Biochemist: The target is nitrogen regulatory protein P-II from Gammaproteobacteria, and the binder is an antibody Fv.

Target sequence: MKHKATLLSIMTEKVFEENILEVLEQEGAKGYTIFEGGGNGSFHLHPAQHASMVDEFRIVKIEVIVLSTDTANKIAKRLMEECFNEQPGIVSLSDVQIFRAQKF

Starting design: VH: QVQLVQSGAEVKKPGASVKVSCKASGYTGKFGAAHWVRQAPGQGLEWMGRIFPHLGRIKYAPRLQDRVTMTRDTSTSTVYMELSSLRSEDTAVYYCARDLSRKTGGMEVWGQGTTVTVSS VL: DVVMTQSPLSLPVTLGQPASISCKSSQSLLYYYSYTFLNWFQQRPGQSPRRLIYNVSNLDSGVPDRFSGSGSGTDFTLKISRVEAEDVGVYYCMQGLLGPPTFGQGTRLEIK

Structure prediction before any mutation:
């Protein structure tokens, strides 16, 4: 079955990951996937920071699909007000179509 | 207002374990990590670790990770810190501290402290 | 671990005079978008620590405006514009950005 849904794509520093996850879980969006990545070019300030004893400067991308546009908008608003007005991060919303196959 | 109330003072022998509780009241059900910080007599503050009670995620100080265990009971808004294989140098006041806002640098509210004395 | 070094370790001041406490980190705390997890705590005699300032310069609610914080990179400062009797205690800086959170060794403020 094909369903309309909204993909939230959230990019922030790894140090802020749990702050994002708490908002998602409180809004019932528990089916998220977390990707860790390194930056390039845009992290030009400190090779020494990258060489620190912890990967606290790594980027995380958190993806979650919700069926309700109202839920997606509420999550995005909470992230901007509670997380990203004083710390770095981006949330983007994309219209997607998803397939949920009921297995045979 | 958020308040953190810790369990009472304890006296232990070397080699034993101690488990300290920290109960939160007020606004705590929505946000933030709980930290454990200790202070030996006449000394500064040492971070021991943190737990996100609603996520169940934990990070320990590397120097203590073999001896410290942090748990929570979300139904009672309580976090616990257990330190095993106690030594005399573990004599300290043990504080819990809580993050209340995702925007801050953490440890906004502190418990009253729990004195743990390790003596022969 | 990032070492936080405070100076002075003992700070006698006269009532009504300014006080200044330095905190230096062993590694730069400069982060993307200038966000820095550098906090200041006050511990009055016999009490738990109390946060005064978060993220370098933001005063917590209920903290008198005679307290201010500044700095960047490796060098940070807590200032009290006019010391009052209630300001007696030990002041700690803390970094929460790089690795485990680490505290300075503390600065004991006393009235002369």
């Amino acid at each position: 079955m094909k369903h309309k849904a909204t993909l939230l794509s959230i990019m922030t520093e790894k140090v802020f990951e749990e702050n994002i996850l708490e908002v998602l879980e409180q809004e019932g969006a528990k089916g998220y996937t977390i990707f860790e990545g390194g930056g390039n070019g845009s992290f030009h300030l400190h090779p020494a920071q990258h060489a620190s004893m912890v990967d606290e400067f790594r980027i995380v991308k958190i993806e979650v699909i919700v069926l309700s546009t109202d839920t997606a908008n509420k999550i995005a608003k909470r992230l901007m007000e509670e997380c990203f007005n004083e710390q770095p991060g981006i949330v983007s919303l994309s219209d997607v179509q998803i397939f949920r196959a009921q297995k045979f | 207002q958020v308040q953190l109330v810790q369990s009472g003072a304890e006296v232990k022998k070397p080699g034993a374990s101690v488990k300290v509780s920290c109960k939160a009241s007020g606004y705590t059900g929505k946000f933030g990590a709980a930290h454990w910080v200790r202070q030996a007599p006449g000394q500064g503050l040492e971070w021991m670790g943190r737990i996100f009670p609603h996520l169940g995620r934990i990070k320990y100080a590397p120097r203590l990770q073999d001896r410290v265990t942090m748990t929570r009971d979300t139904s009672t808004s309580t976090v616990y810190m257990e330190l095993s294989s106690l030594r005399s140098e573990d004599t300290a006041v043990y504080y819990c501290a809580r993050d209340l806002s995702r925007k801050t640098g953490g440890m906004e509210v502190w418990g009253q402290g729990t004195t743990v004395t390790v003596s022969s | 671990d990032v070492v936080m070094t405070q100076s002075p370790l003992s700070l006698p001041v006269t009532l009504g005079q300014p006080a200044s406490i330095s905190c230096k980190s062993s590694q730069s705390l400069l982060y993307y978008y200038s966000y820095t997890f550098l906090n200041w705590f006050q511990q009055r005699p016999g009490q738990s620590p109390r946060r005064l300032i978060y993220n370098v310069s933001n005063l917590d609610s209920g903290v008198p405006d005679r307290f201010s914080g500044s700095g960047s990179g490796t060098d940070f400062t807590l200032k009290i514009s006019r010391v009052e009797a209630e300001d007696v205690g030990v002041y700690y800086c803390m970094q929460g950005l790089l690795g485990p959170p680490t505290f300075g060794q503390g600065t004991r403020l006393e009235i002369k």

Where do they meet?

Structural biologist: The site centers on an acidic helical face carrying E17, E18, E22 and E25, with hydrophobic V15 and F16 and the stretch from E82 to P88 nearby. Every structure and outcome here is computed, and none comes from an assay. Binder residues are marked HC for heavy chain or LC for light chain and numbered sequentially along each; unmarked residues are the target's.

Biochemist: What happens with HC R to Y at position 50 and L to Y at position 55, both in CDR-H2?

Structural biologist: This mutant scores far below the start. HC L55 originally lies against E18, L21, E22 and E25, while HC R50 only grazes E18. A ring at HC 55 might crowd the helix, but the mutant has no reliable pose to check.

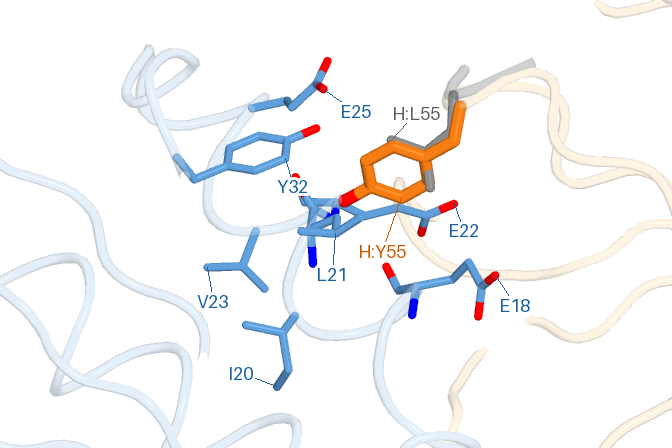
HC L to Y at position 55, overlaid on the earlier pose near E18, L21 and E25, with the old side chain gray, the new orange and the target blue. Here and below, any dashes link polar atoms that lie close in one sampled model; the text goes by what most predictions agree on, which may be fewer bonds.

Biochemist: And HC R to Y at position 102 in CDR-H3, with LC L to M at position 30 in CDR-L1?

Structural biologist: It comes out far ahead in the prediction and becomes the best design so far. HC R102 forms a salt bridge with E82 but sits near the positive R78. Tyrosine avoids that repulsion, rests against V23, E82 and C83, and hydrogen-bonds to Q26. HC R50 also gains a salt bridge to E18. LC 30 hardly contacts the target either way, so the HC mutation is the likelier cause, though it isn't isolated.

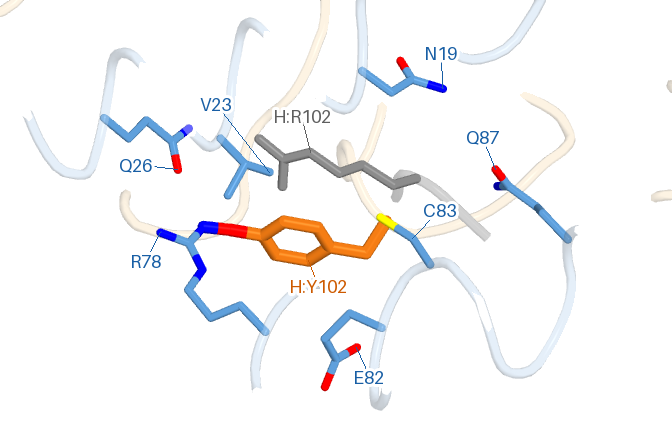
HC R to Y at position 102, beside V23, Q26, R78, E82 and C83.

Biochemist: How about HC Y to F at position 102 with LC Y to I at position 33?

Structural biologist: It scores about level, so neither is kept. Phenylalanine loses the Q26 hydrogen bond but still meets V23 and C83, suggesting the hydroxyl is dispensable. LC 33, in CDR-L1, trades F43 for L45 and H46.

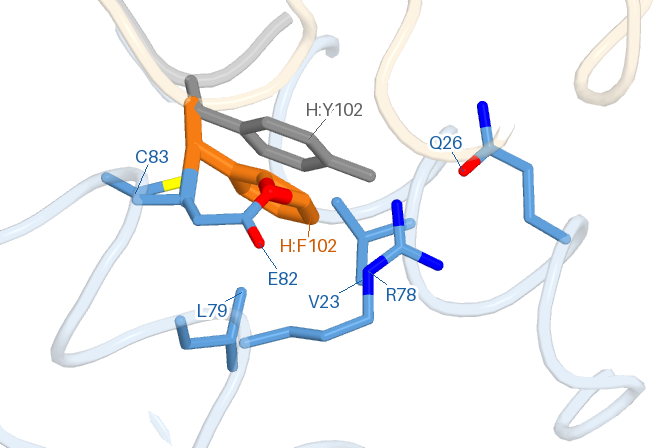
HC Y to F at position 102, near V23, Q26 and C83.

Biochemist: What of HC R to K at position 50 and LC Y to W at position 35?

Structural biologist: The pair is computed to be unfavorable. Lysine keeps the charge but loses the E18 salt bridge. In CDR-L1, tryptophan adds contact with F16 while giving up tyrosine's hydrogen bonds to the E86 and Q87 backbone. Either loss could contribute.

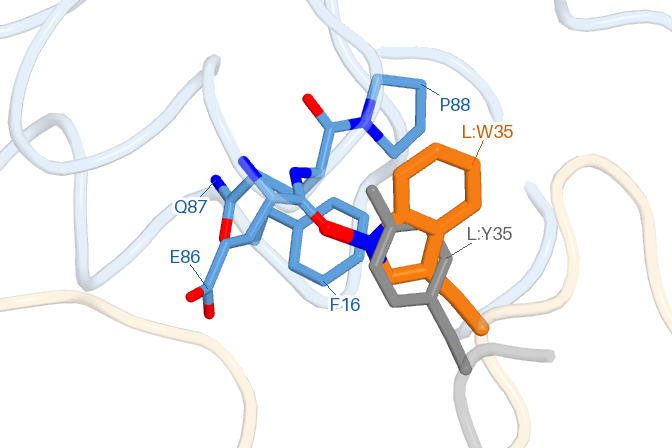
LC Y to W at position 35, among F16, E86, Q87 and P88.

Biochemist: Suppose we combine HC L to F at position 55, HC Y to W at position 102 and LC Y to A at position 33?

Structural biologist: That comes out far behind in the prediction, with no trustworthy pose. It enlarges two side chains already touching the target's helices and removes the ring that meets F43. Crowding is plausible, but remains a guess.

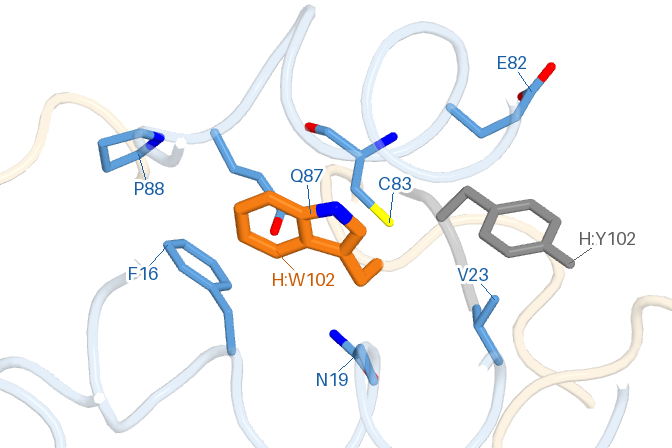
HC Y to W at position 102, overlaid on the earlier pose near V23, E82 and C83.

Biochemist: And HC H to V at position 54 in CDR-H2, with LC Y to H at position 54 in the framework?

Structural biologist: It scores below the best design so far. Valine still touches E22, E25 and Q26, but cannot make histidine's side-chain hydrogen bond to E22. LC 54 also loses its faint contact with E86. The missing hydrogen bond is a reasonable suspect.

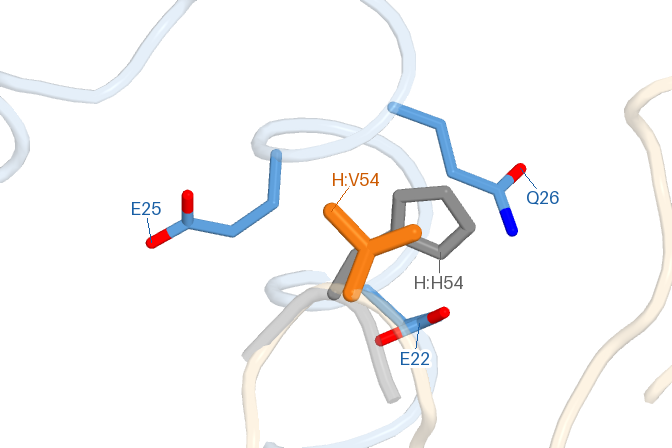
HC H to V at position 54, with E22, E25 and Q26.

Biochemist: What about HC S to L at position 101, with LC M to L at position 30?

Structural biologist: This is computed to be favorable, and both carry forward. HC S101 has no stable contact, whereas leucine reaches from CDR-H3 to N19, V23 and C83, probably burying a partly hydrophobic patch. The pose shifts too: HC Y102 leaves V23 and C83 and makes a backbone-to-backbone hydrogen bond with E82, while LC Y54 hydrogen-bonds to E86. LC 30 stays peripheral.

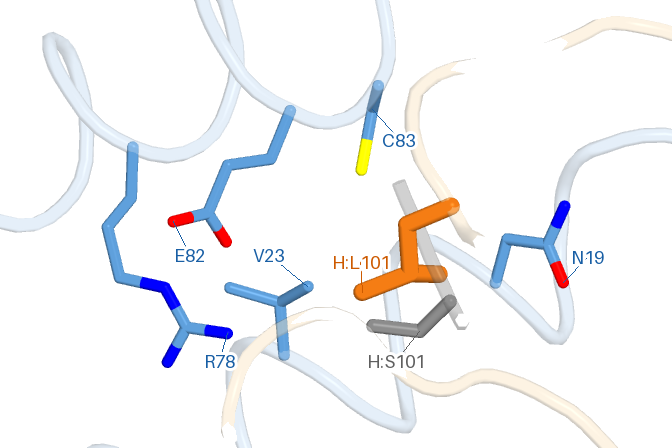
HC S to L at position 101, near N19, V23 and C83.

Biochemist: How do HC F to H at position 52 and P to L at position 53 fare?

Structural biologist: They come out behind in the prediction. Histidine keeps the contacts with E18 and E22, but HC 53 loses its light touch on E22, the binder shifts, and HC H54 loses its hydrogen bonds to E22. The rigid proline may help hold CDR-H2 in shape.

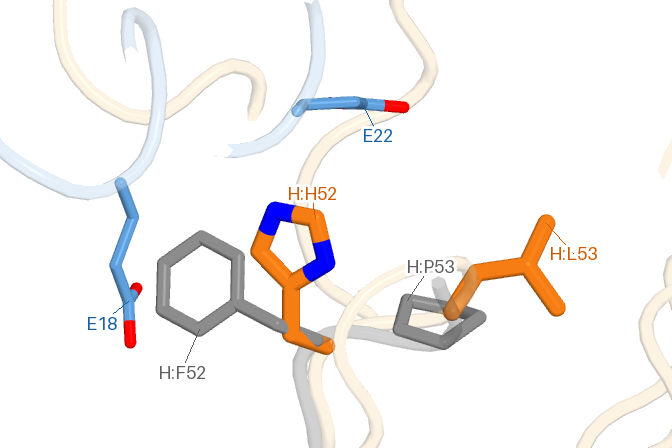
HC F to H at position 52 and P to L at position 53, near E18 and E22, with the old binder overlaid on the new pose.

Biochemist: In CDR-L1, what about LC Y to W at position 32 and Y to L at position 35?

Structural biologist: The prediction is essentially unchanged, so neither stays. Tryptophan keeps E13 and exchanges L45 and R58 for H44. Leucine meets F16 in place of E13 and P88. These exchanges may simply balance.

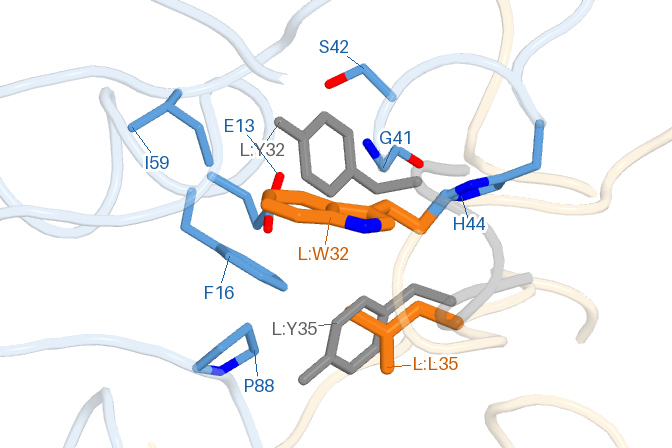
LC Y to W at position 32 and Y to L at position 35, overlaid in the new pose near E13, F16, H44 and P88.

Biochemist: And HC H to N at position 54 with L to R at position 55?

Structural biologist: That mutant scores far below the best design so far. Asparagine preserves the hydrogen bonds to E22, and arginine gains a salt bridge to E18. However, HC R57 loses its bridge to E17 and its packing against E18, and HC L101 loses C83. The new arginine may compete with HC R57, so an acidic surface doesn't automatically reward more positive charge.

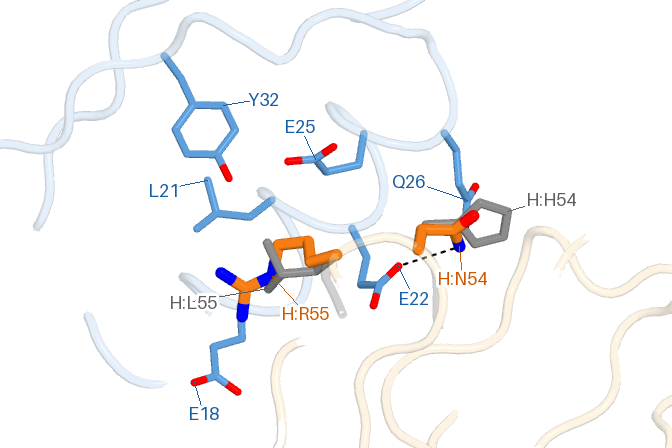
HC H to N at position 54 and L to R at position 55, beside E18, L21, E22 and E25.

Biochemist: In CDR-H3, what of HC L to I at position 101 and T to I at position 104?

Structural biologist: They come out about even and aren't adopted. HC I101 keeps V23 and meets E82 instead of N19 and C83. HC 104 swaps a backbone hydrogen bond to E86 for hydrophobic contact with V15 and F16. E86 loses LC Y54 but pairs with HC K103, perhaps compensating.

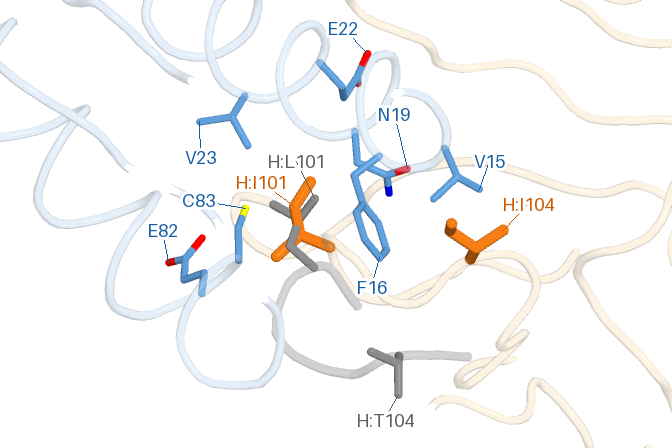
HC L to I at position 101 and T to I at position 104, near V15, F16, V23 and E82.

Biochemist: What about HC Y to I at position 102 with LC Y to S at position 32?

Structural biologist: It scores roughly level, leaving the best design so far in place. Isoleucine retains the backbone hydrogen bond with E82, which needs no ring. Serine replaces packing against E13, L45 and R58 with a hydrogen bond to E13 and contact with F57.

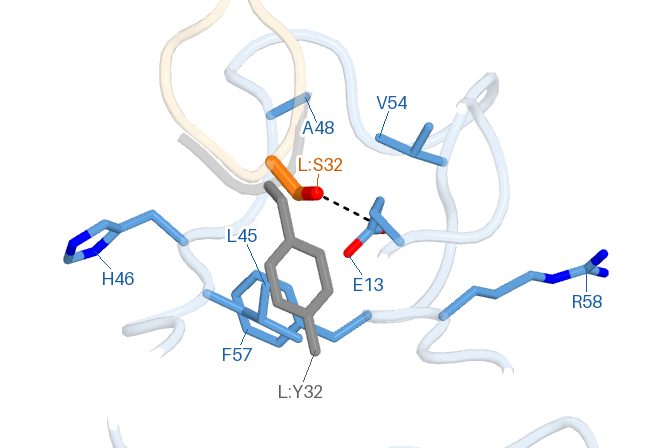
LC Y to S at position 32, with E13, L45, F57 and R58.

Biochemist: And HC K to G at position 30, HC R to N at position 50 and LC Y to S at position 32?

Structural biologist: This mutant scores above the best design so far and replaces it. The contacts don't explain why. HC 30, in CDR-H1, remains marginal, HC N50 loses the E18 salt bridge, LC S32 only brushes E13, and HC L101 loses V23. No single mutation can take the credit.

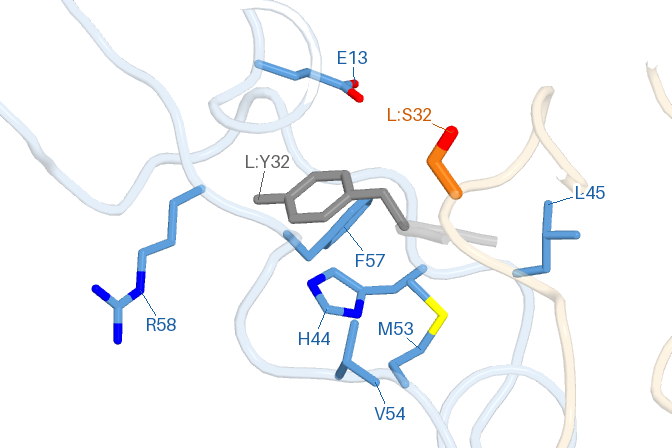
LC Y to S at position 32, near E13, H44, L45 and R58.

Biochemist: How about HC T to H at position 28, G to R at position 29 and Y to E at position 102?

Structural biologist: Together they are computed to be neutral, and none is kept. In CDR-H1, HC 28 still just skims Q26. Arginine forms a salt bridge with E27 but approaches the positive K74 and R78, possibly cancelling the gain. Glutamate maintains the backbone hydrogen bond with E82.

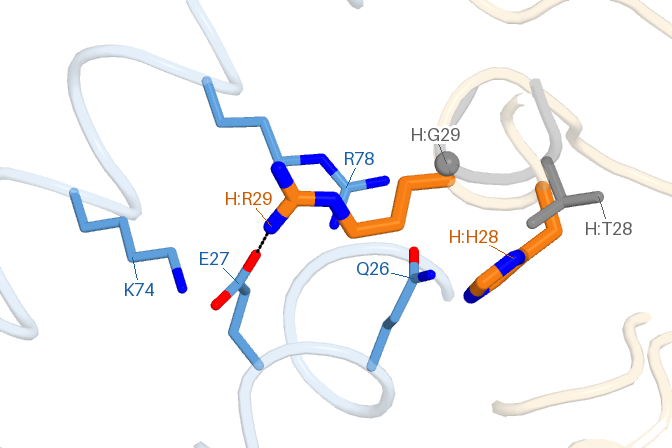
HC T to H at position 28 and G to R at position 29, near Q26, E27, K74 and R78.

Biochemist: What of HC Y to I at position 102 with LC Y to F at position 31?

Structural biologist: The prediction barely moves, so both tyrosines stay. Isoleucine here leaves E82 for N85. Phenylalanine gives up E13 and V15 while its backbone hydrogen-bonds to R58. LC S32 and LC S34 pick up hydrogen bonds to E13, suggesting CDR-L1 can rearrange to compensate.

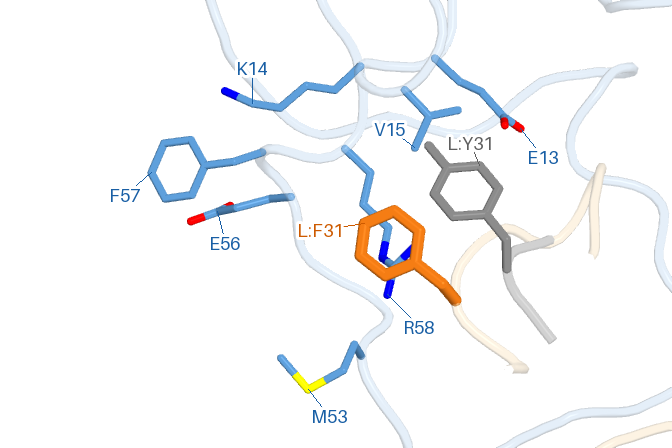
LC Y to F at position 31, beside E13, V15 and R58.

Biochemist: And HC L to G at position 101, LC L to Q at position 30 and LC Y to N at position 54?

Structural biologist: That is computed to be strongly unfavorable. Glycine removes the side chain covering N19, E82 and C83, and may loosen CDR-H3. The shorter LC N54 no longer holds E86, and HC T104 loses its hydrogen bond there too. LC 30 makes no lasting contact either way, so the other mutations look more responsible.

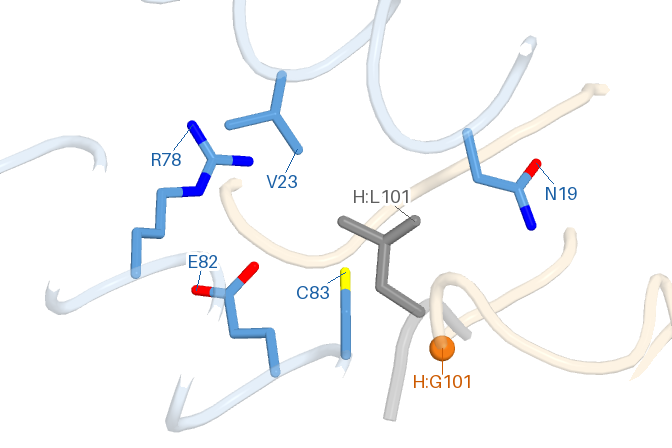
HC L to G at position 101, near N19, E82 and C83.

Biochemist: What happens with HC F to Y at position 52 and LC Y to F at position 35?

Structural biologist: It comes out even in the prediction and isn't retained. The added hydroxyl bonds to N19, while the removed one costs a hydrogen bond to the E86 backbone. Both rings keep their packing, which may matter more.

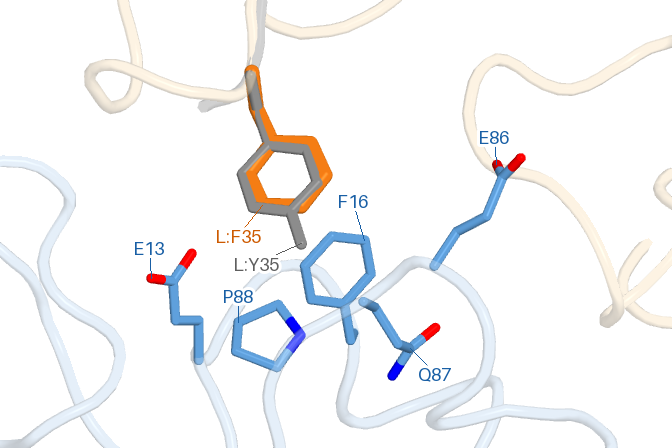
LC Y to F at position 35, with F16, E86 and P88.

Biochemist: And HC R to N at position 57, LC Y to W at position 31 and LC Y to R at position 54?

Structural biologist: It scores about the same, so nothing carries forward. In CDR-H2, asparagine replaces salt bridges to E17 and E18 with a hydrogen bond to E18. Tryptophan loses E13 and scarcely reaches V15. LC R54 forms a salt bridge with E86, which may offset those losses.

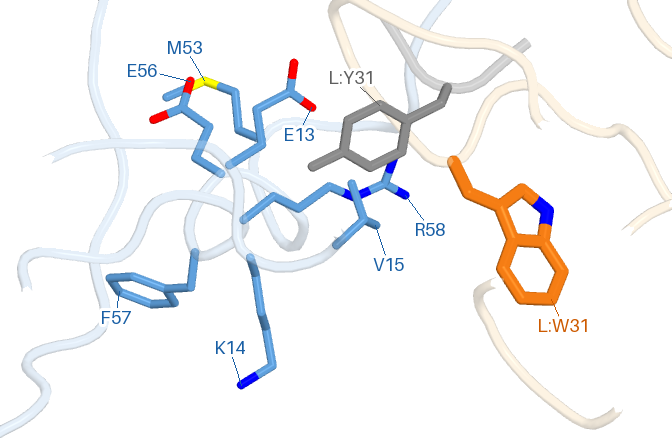
LC Y to W at position 31, near E13, V15 and R58.

Biochemist: Which design is best overall?

Structural biologist: The one carrying HC G30, HC N50, HC L101, HC Y102 and LC S32. It scores far above the start, with a confidently predicted interface.

Its sequence: VH: QVQLVQSGAEVKKPGASVKVSCKASGYTGGFGAAHWVRQAPGQGLEWMGNIFPHLGRIKYAPRLQDRVTMTRDTSTSTVYMELSSLRSEDTAVYYCARDLLYKTGGMEVWGQGTTVTVSS VL: DVVMTQSPLSLPVTLGQPASISCKSSQSLLYSYSYTFLNWFQQRPGQSPRRLIYNVSNLDSGVPDRFSGSGSGTDFTLKISRVEAEDVGVYYCMQGLLGPPTFGQGTRLEIK

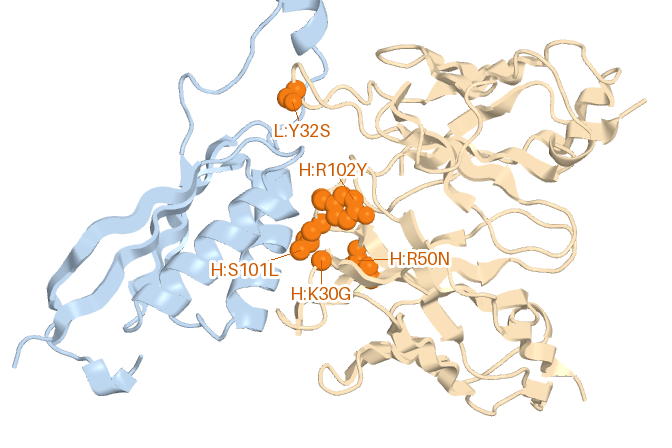
The whole final complex, with the target pale blue, the binder pale orange and side chains that differ from the start as orange spheres.

Biochemist: So what does this target want from a binder?

Structural biologist: The mutations come in groups, so individual preferences are inferences. Along the acidic helix, the predictions favor an aromatic ring at HC 52, proline at HC 53, a hydrogen-bonding partner for E22 at HC 54, and leucine at HC 55. HC R57 pairs with E17 and E18, though asparagine is tolerated in one combination.

Near N19, E82 and C83, they favor a branched hydrophobic side chain at HC 101. With that in place, HC 102 appears to work mainly through its backbone and accepts several replacements for tyrosine. LC Y31, LC Y35 and LC F37 cover V15, F16 and P88, while E86 suits a long polar partner at LC 54, such as tyrosine or arginine.

The predictions argue against aromatic rings or arginine at HC 55, the starting arginine at HC 102 beside R78, and trimming HC 101 and LC 54 together.